The target is an HPt (histidine phosphotransfer) domain-containing protein from Desulfovibrionaceae. The site is a mostly helical surface, where the hydrophobic Val42, Leu45, Leu110, Leu111 and Leu115 lie among charged residues such as Glu46, Lys107 and Lys114, with Phe7, Ile8 and Arg13 contributed by loops.

Target sequence: MEKNMDFIDGSERFDLQSALDRFSGDHELLEEAISIFKEEAVKHLEGIQANMDQNELKIISEKAHTLKGECGAVGAVKAQAISLTVEKSANGGDFVEVQKLFPLLEKEILLAIKLLPEVRKQLNS

The binder is a nanobody, numbered sequentially along its chain rather than by an antibody scheme.

Starting sequence: QVQLVESGGGLVQAGGSLRLSCAASGFTFSIRILWWYRQAPGKEREWVAAIERDGSDTWYADSVKGRFTISRDNAKNTVYLQMNSLKPEDTAVYYCNVTTLSRRVYLLEYWGQGTQVTVSA

Predicted complex (target, then binder):
Amino acid sequence: MEKNMDFIDGSERFDLQSALDRFSGDHELLEEAISIFKEEAVKHLEGIQANMDQNELKIISEKAHTLKGECGAVGAVKAQAISLTVEKSANGGDFVEVQKLFPLLEKEILLAIKLLPEVRKQLNS
Amino acid sequence: QVQLVESGGGLVQAGGSLRLSCAASGFTFSIRILWWYRQAPGKEREWVAAIERDGSDTWYADSVKGRFTISRDNAKNTVYLQMNSLKPEDTAVYYCNVTTLSRRVYLLEYWGQGTQVTVSA
């Protein structure tokens, strides 16, 4: 594979090879994990949004923690990093920072949902 | 609801260029990213390029990187795909897509009708 990295701003957005390695090279397991990720990530992202209106920072932190793990499992490393920052900001009581981060998290989750299936196909071509 | 209309397809010789347009109407501020896909006969639909609403980020599939350029004109609610150095392998129906997240834990997708691009050897 000649080019499977998608750095746009000098940081890695996806690391699907590392995700595949964690599944012992099992493409079917990775494909299933990506399918599950699409459903679960949307659910947790929407949960974060709903709890921002009520300033429920503890719930936001819990959902960001779960989303971080889900992103890591499928190699959505930029979304994972933002989820960690949302988790830490919510734990620190920084509602303004959570509000600033949410659009970035939403964007990275949408990118992961749409592009991870395409990147996975390229791992074996 | 959002409606998407592609235009600009046609027949072109290999090495030539085409510019596709995707005009959006019914647009809401919830639209973050516009996507181009294509589907050749007998093949799965595949992603081609994407652009963020403010134009700050663009993404390309490896097969088109360096040959295709995506851009947008927010005043016209239109996204363009400039296709240069076209190859017969680029022959496909090209679709634009908008995908957004729903409060009901639901992906909402809007597709255009498609525009045919045919690249002759």

Every structure and binding effect here is computed, not measured. Each round makes replacements in the parent sequence, the best design so far, and is compared with it.

## Round 1

Introducing Ile33Tyr+Trp35Val+Asn97Tyr+Ser102Lys is predicted to lower binding sharply. In the parent, CDR1 residues Ile33 and Trp35 cover the target's Leu111, with Trp35 also reaching Lys114 and Leu115. In CDR3, Asn97 hydrogen-bonds to that lysine and Ser102 grazes the target's Glu46. The variant has no reliable pose, but valine probably cannot cover what a tryptophan does.

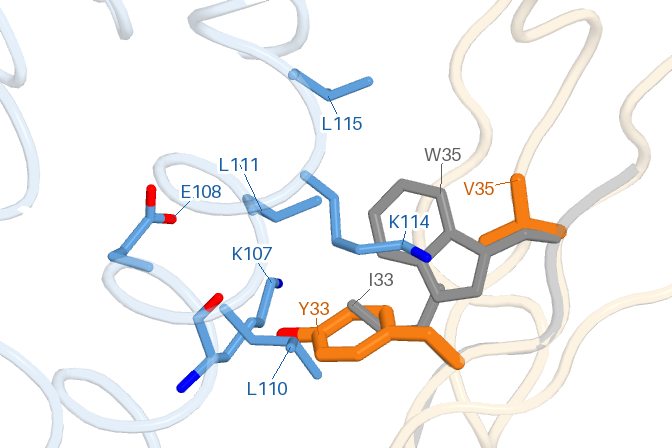
Ile33Tyr and Trp35Val overlaid on the parent's pose near Leu111, Lys114 and Leu115, with old side chains gray, new ones orange and target residues blue. Each close-up shows one of several predicted models, with close polar atoms joined by dashes; some don't hold up in repeat predictions, and the text doesn't count them.

## Round 2

The binder receives Ile33Gly+Asp57Gln+Leu101Lys+Arg103Tyr, and the predicted outcome is a steep decline, again without a dependable pose. Asp57, in CDR2, gives up the charge that pairs with the target's Lys107. Leu101, in CDR3, rests against the target's Val42 and Leu45, plausibly a poor place for a charged lysine.

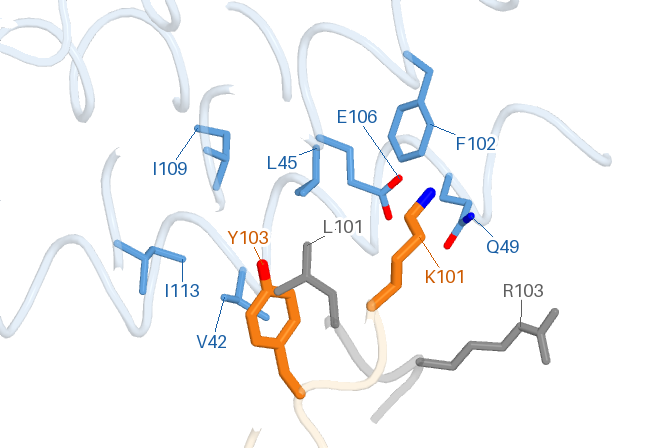
Arg103Tyr and Leu101Lys overlaid on the parent's pose near the target's Val42, Leu45 and Gln49.

## Round 3

The expected effect of Arg53Lys+Asp57Glu on affinity is beneficial. Position 53 in CDR2 makes no steady contact with either side chain. Glu57 keeps the salt bridge to the target's Lys107 and adds one to its Arg13, perhaps because glutamate reaches one carbon farther. This variant becomes the parent sequence.

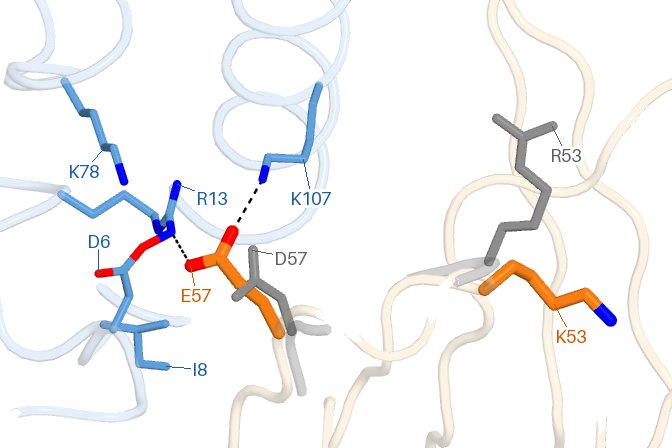
Asp57Glu and Arg53Lys with the target's Arg13 and Lys107.

## Round 4

When Ile31Ser+Arg103Gly+Val105Gly+Tyr106Glu is introduced, predicted binding improves. CDR3 gives up side-chain contacts: Arg103 leaves the target's Gln49 and Asp53, and Glu106 only brushes the target's Val42 and Glu46, where the tyrosine lay. In exchange, the backbones of Gly103, Gly105 and Ser102 gain hydrogen bonds to Glu46, and Leu101 gains packing on Leu45 and Glu46.

Glycine can adopt backbone angles that other residues resist, which may let the loop curl around the carboxylate. Position 31 in CDR1 has no steady contact before or after. All four replacements carry forward.

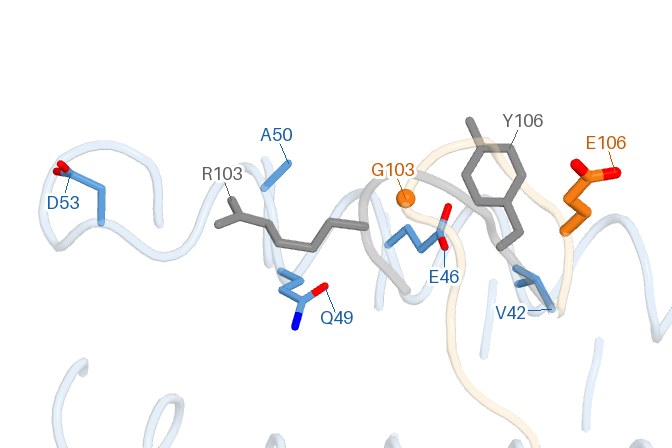
Arg103Gly and Tyr106Glu with the target's Val42, Glu46, Gln49 and Asp53.

## Round 5

The Leu101Met+Glu106Arg variant is predicted to bind about as well as the parent sequence. Methionine, another long hydrophobic residue, keeps leucine's contacts with the target's Leu45, Glu46 and Glu106. The binder's own position 106 skims the surface with either charge, which may explain why the reversal is tolerated. The parent stays.

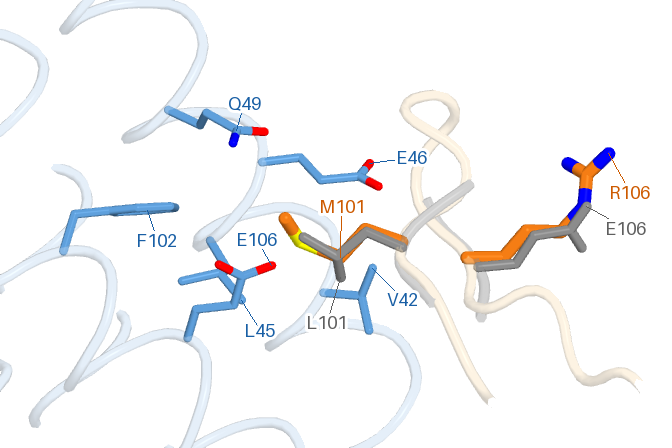
Leu101Met and Glu106Arg with the target's Val42, Leu45 and Glu46.

## Round 6

The thing to know about Glu57Leu+Leu101Thr is that it weakens the modelled interaction. Leu57 cannot form salt bridges to the target's Arg13 and Lys107, and the shorter Thr101 keeps the target's Glu46 but loses its Leu45 and Glu106. Either loss could be responsible, and neither replacement is kept.

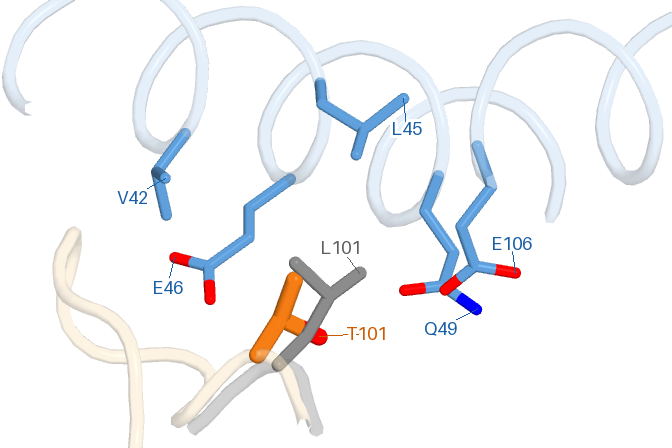
Leu101Thr with the target's Leu45, Glu46 and Glu106.

## Round 7

Introducing Glu52Gln+Asn97Asp+Thr99His+Leu101Val is expected to lower binding greatly. Asp97 gains a salt bridge to the target's Lys114, and His99 preserves threonine's contacts there, while Gln52 in CDR2 loses the bridge to Lys107. Val101 shifts from the target's Leu45 to Gln49, and binder residues 102 to 104 lose their backbone bonds to Glu46. New contacts, including a backbone bond from the binder's Leu107 to Glu46, apparently do not compensate.

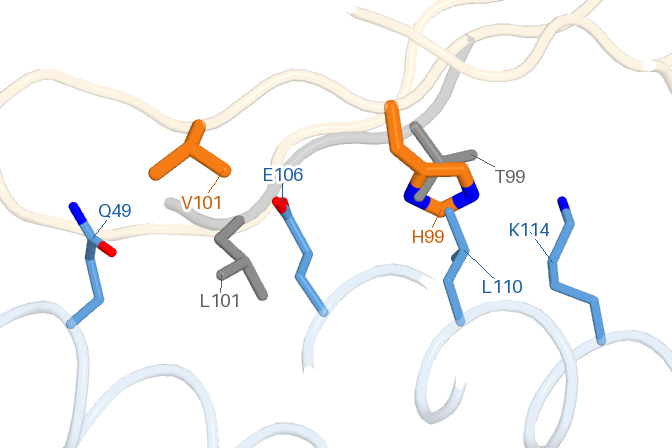
Leu101Val and Thr99His near the target's Gln49, Leu110 and Lys114, with the old binder overlaid on the new pose.

## Round 8

With Asn97Glu+Thr99Leu+Gly103Leu+Leu107Lys, the computed outcome is a large decline. Glu97 pairs with the target's Lys114, but Leu99 lacks the hydroxyl that hydrogen-bonded to it. The binder's new Lys107 abandons the hydrophobic contacts with the target's Val42 and Ile113, and residues 103 to 105 release Glu46. Again, a gained salt bridge seems a poor trade for a loosened CDR3.

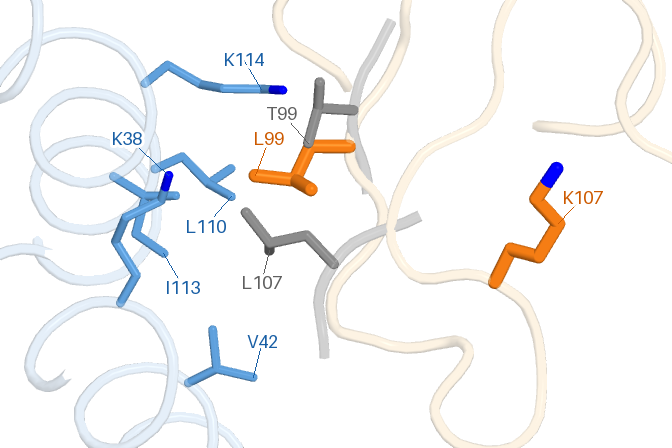
Thr99Leu and Leu107Lys with the target's Val42, Leu110, Ile113 and Lys114.

## Round 9

The predicted effect of Glu52Tyr+Thr100Ile+Leu101Met+Arg104Glu on affinity is favorable. Tyr52 lies against the target's Lys107 without glutamate's salt bridge; an aromatic ring can suit lysine's long hydrocarbon stem. Met101 holds the target's Leu45 and Glu46, Glu104 retains the backbone bond to Glu46, and position 100 has no steady contact. Glu57 also loses the target's Arg13, so the contacts do not explain the gain. This is the new parent sequence.

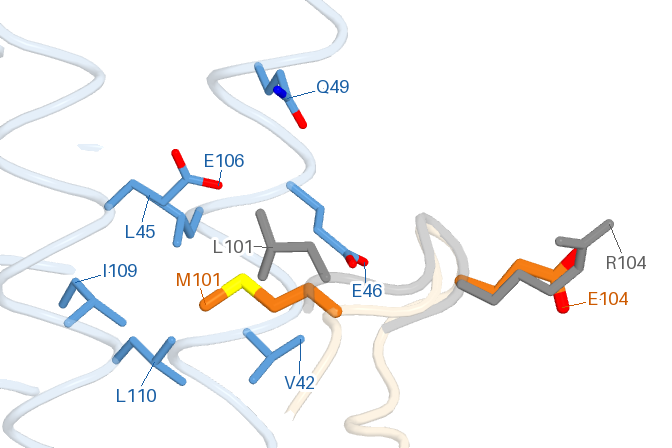
Leu101Met and Arg104Glu with the target's Val42, Leu45 and Glu46.

## Round 10

When Trp35Leu+Trp59Leu+Met101Leu+Gly103Asn enters the parent sequence, predicted binding falls steeply. Leu35 keeps only the target's Lys114, losing Leu110, Leu111 and Leu115. In CDR2, Leu59 keeps the target's Leu111 but loses Ile8 and Lys107. Leucine is hydrophobic, but probably too small to stand in for these rings. Leu101 also moves to the target's Val42, and the backbone bonds from residues 102 to 105 to Glu46 disappear.

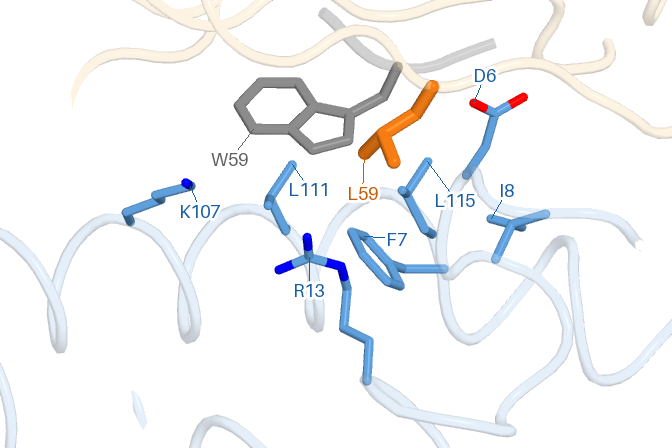
Trp59Leu with the target's Ile8, Lys107 and Leu111.

## Round 11

The Tyr52Arg+Gly103Arg+Glu106Thr+Glu109Asp variant is modelled as a far weaker binder, with no trustworthy pose. Judging from the parent, Arg52 may repel the target's Lys107, Arg103 may disturb the turn around Glu46, and Asp109 in CDR3 may fall short of Lys114, glutamate's salt-bridge partner.

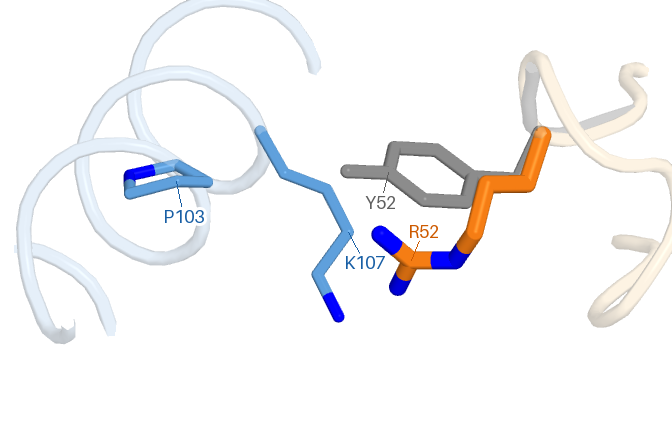
Tyr52Arg overlaid on the parent's pose near the target's Pro103 and Lys107.

## Round 12

The main point about Trp35Phe+Glu57Lys+Gly103Arg+Glu106Leu is that it greatly weakens the predicted interaction. No pose emerges with confidence. Lys57 would put a positive charge beside the target's Lys107, and Phe35 offers a smaller ring to the leucine patch. With Gly103 also replaced, phenylalanine cannot be judged alone.

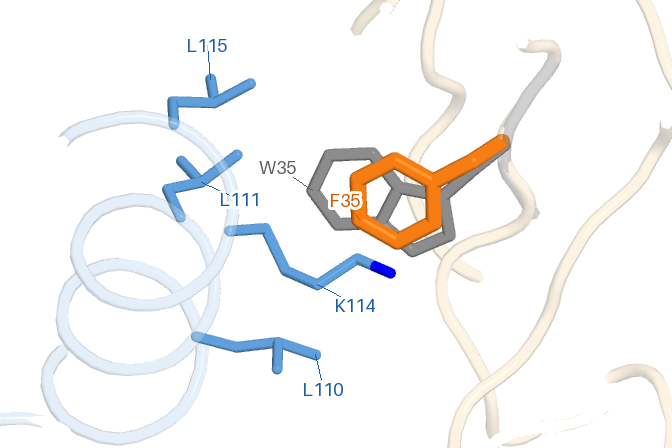
Trp35Phe overlaid on the parent's pose near the target's Leu110, Leu111, Lys114 and Leu115.

## Round 13

Introducing Ile33Thr+Trp59Lys+Gly103His+Glu109Ile is predicted to reduce binding severely. The binder docks differently: Lys59 pairs with the target's Glu28 and Glu31, while Thr33, His103 and Ile109 meet its Glu32, Thr66 and Phe23, respectively. These contacts belong to another pose and are no additions to the parent's interface. Removing the Trp59 ring and the Glu109 charge together may leave the original site too weakly held.

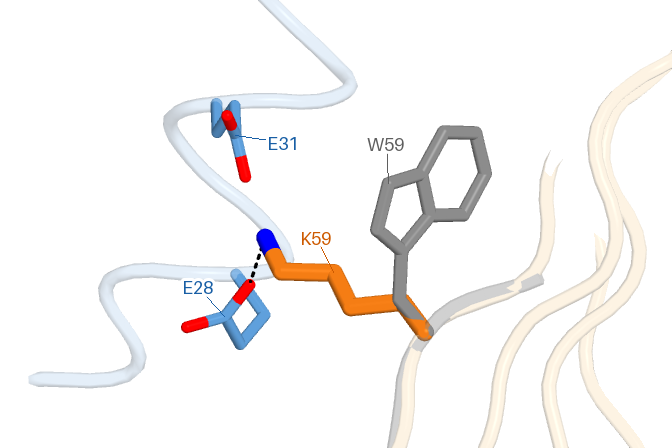
Trp59Lys with the target's Glu28 and Glu31, with the old binder overlaid on the new pose.

## Round 14

The binder takes Ile33Leu+Trp35Tyr+Glu57Ala+Thr99Ile, and the expected outcome is a large drop, with no reliable pose. Ile33 only grazes the target in the parent, so the likelier costs are the smaller ring at 35, the missing charge for the target's Lys107 and the missing hydroxyl for its Lys114.

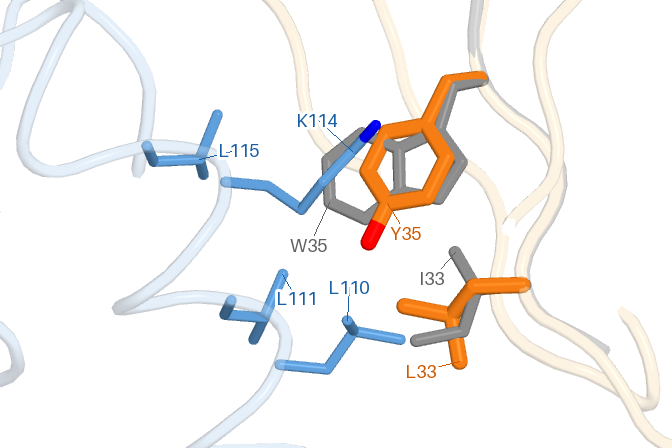
Trp35Tyr and Ile33Leu overlaid on the parent's pose near the target's Leu110, Leu111 and Lys114.

## Round 15

The computed effect of Tyr52Val+Glu57Ile+Glu104Arg+Gly105Asn on affinity is strongly detrimental, and the pose is uncertain. The target's Lys107 loses both a neighboring ring and an acidic partner, while Asn105 may constrain the loop at Glu46. Arg104 is a less likely cause, since earlier parents carry it.

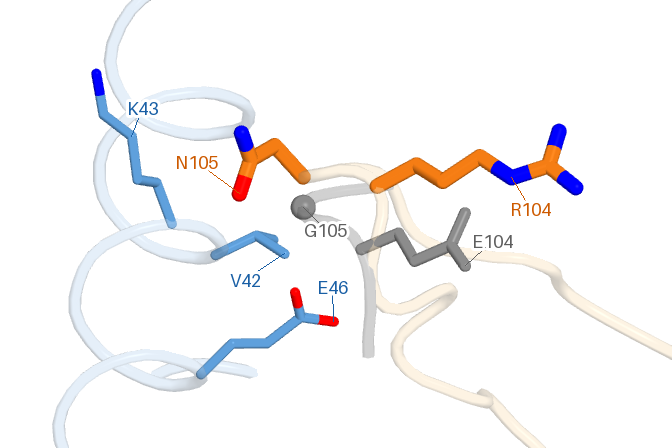
Gly105Asn and Glu104Arg overlaid on the parent's pose near the target's Val42, Lys43 and Glu46.

## Round 16

When Gly103Leu+Gly105Leu is introduced, predicted binding declines sharply. Leu103 finds no steady partner and Leu105 settles against the target's Ala50. Residues 103 to 105 lose their backbone bonds to Glu46, and the binder's Leu107 leaves the target's Ile113. Only the glycines change, making this the clearest evidence that they matter, at least as a pair, probably by allowing the turn.

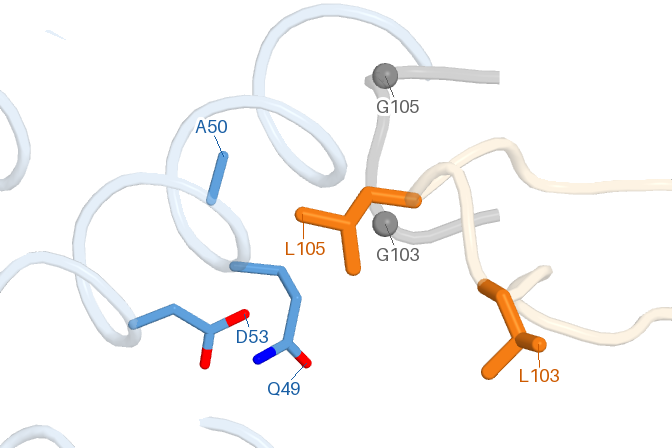
Gly105Leu and Gly103Leu near the target's Gln49, Ala50 and Asp53, with the old binder overlaid on the new pose.

## What the target wants

The best design is the round 9 variant, which accumulates the replacements of rounds 3, 4 and 9. It has a confidently modelled interface and is predicted to bind far better than the start.

Final sequence: QVQLVESGGGLVQAGGSLRLSCAASGFTFSSRILWWYRQAPGKEREWVAAIYKDGSETWYADSVKGRFTISRDNAKNTVYLQMNSLKPEDTAVYYCNVTIMSGEGELLEYWGQGTQVTVSA

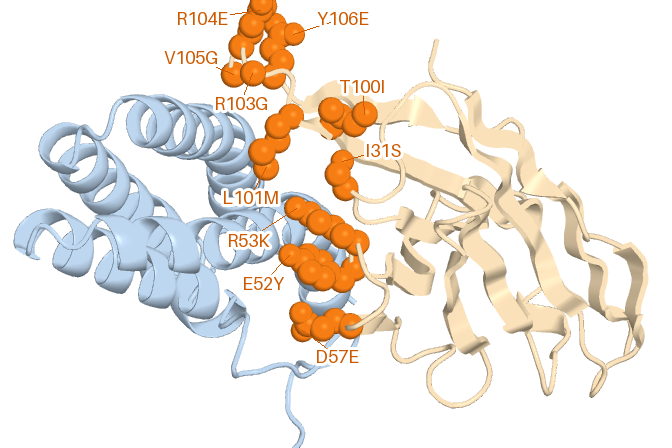
The final complex, with the target pale blue, the binder pale orange and side chains that differ from the start as orange spheres.

The predictions favor broad aromatic cover for the target's leucine patch, supplied by the binder's Trp35 and Trp59 and flanked by framework Trp47. They favor Glu57 and a ring at 52 beside the target's Lys107, and Asn97, Thr99 and Glu109 as polar partners for its Lys114. Since replacements always come in groups, these individual preferences are inferences.

In CDR3, the predictions favor a long hydrophobic residue at 101 against the target's Leu45, leucine at 107 against its Val42 and Ile113, and glycines at 103 and 105, so that the backbone from 102 to 105 can surround Glu46. Binder positions 104 and 106 appear to accept either charge. They argue against shrinking the tryptophans, removing the acid at 57, placing positive charge beside the target's Lys107, shortening residue 101 or crowding the glycine turn with side chains.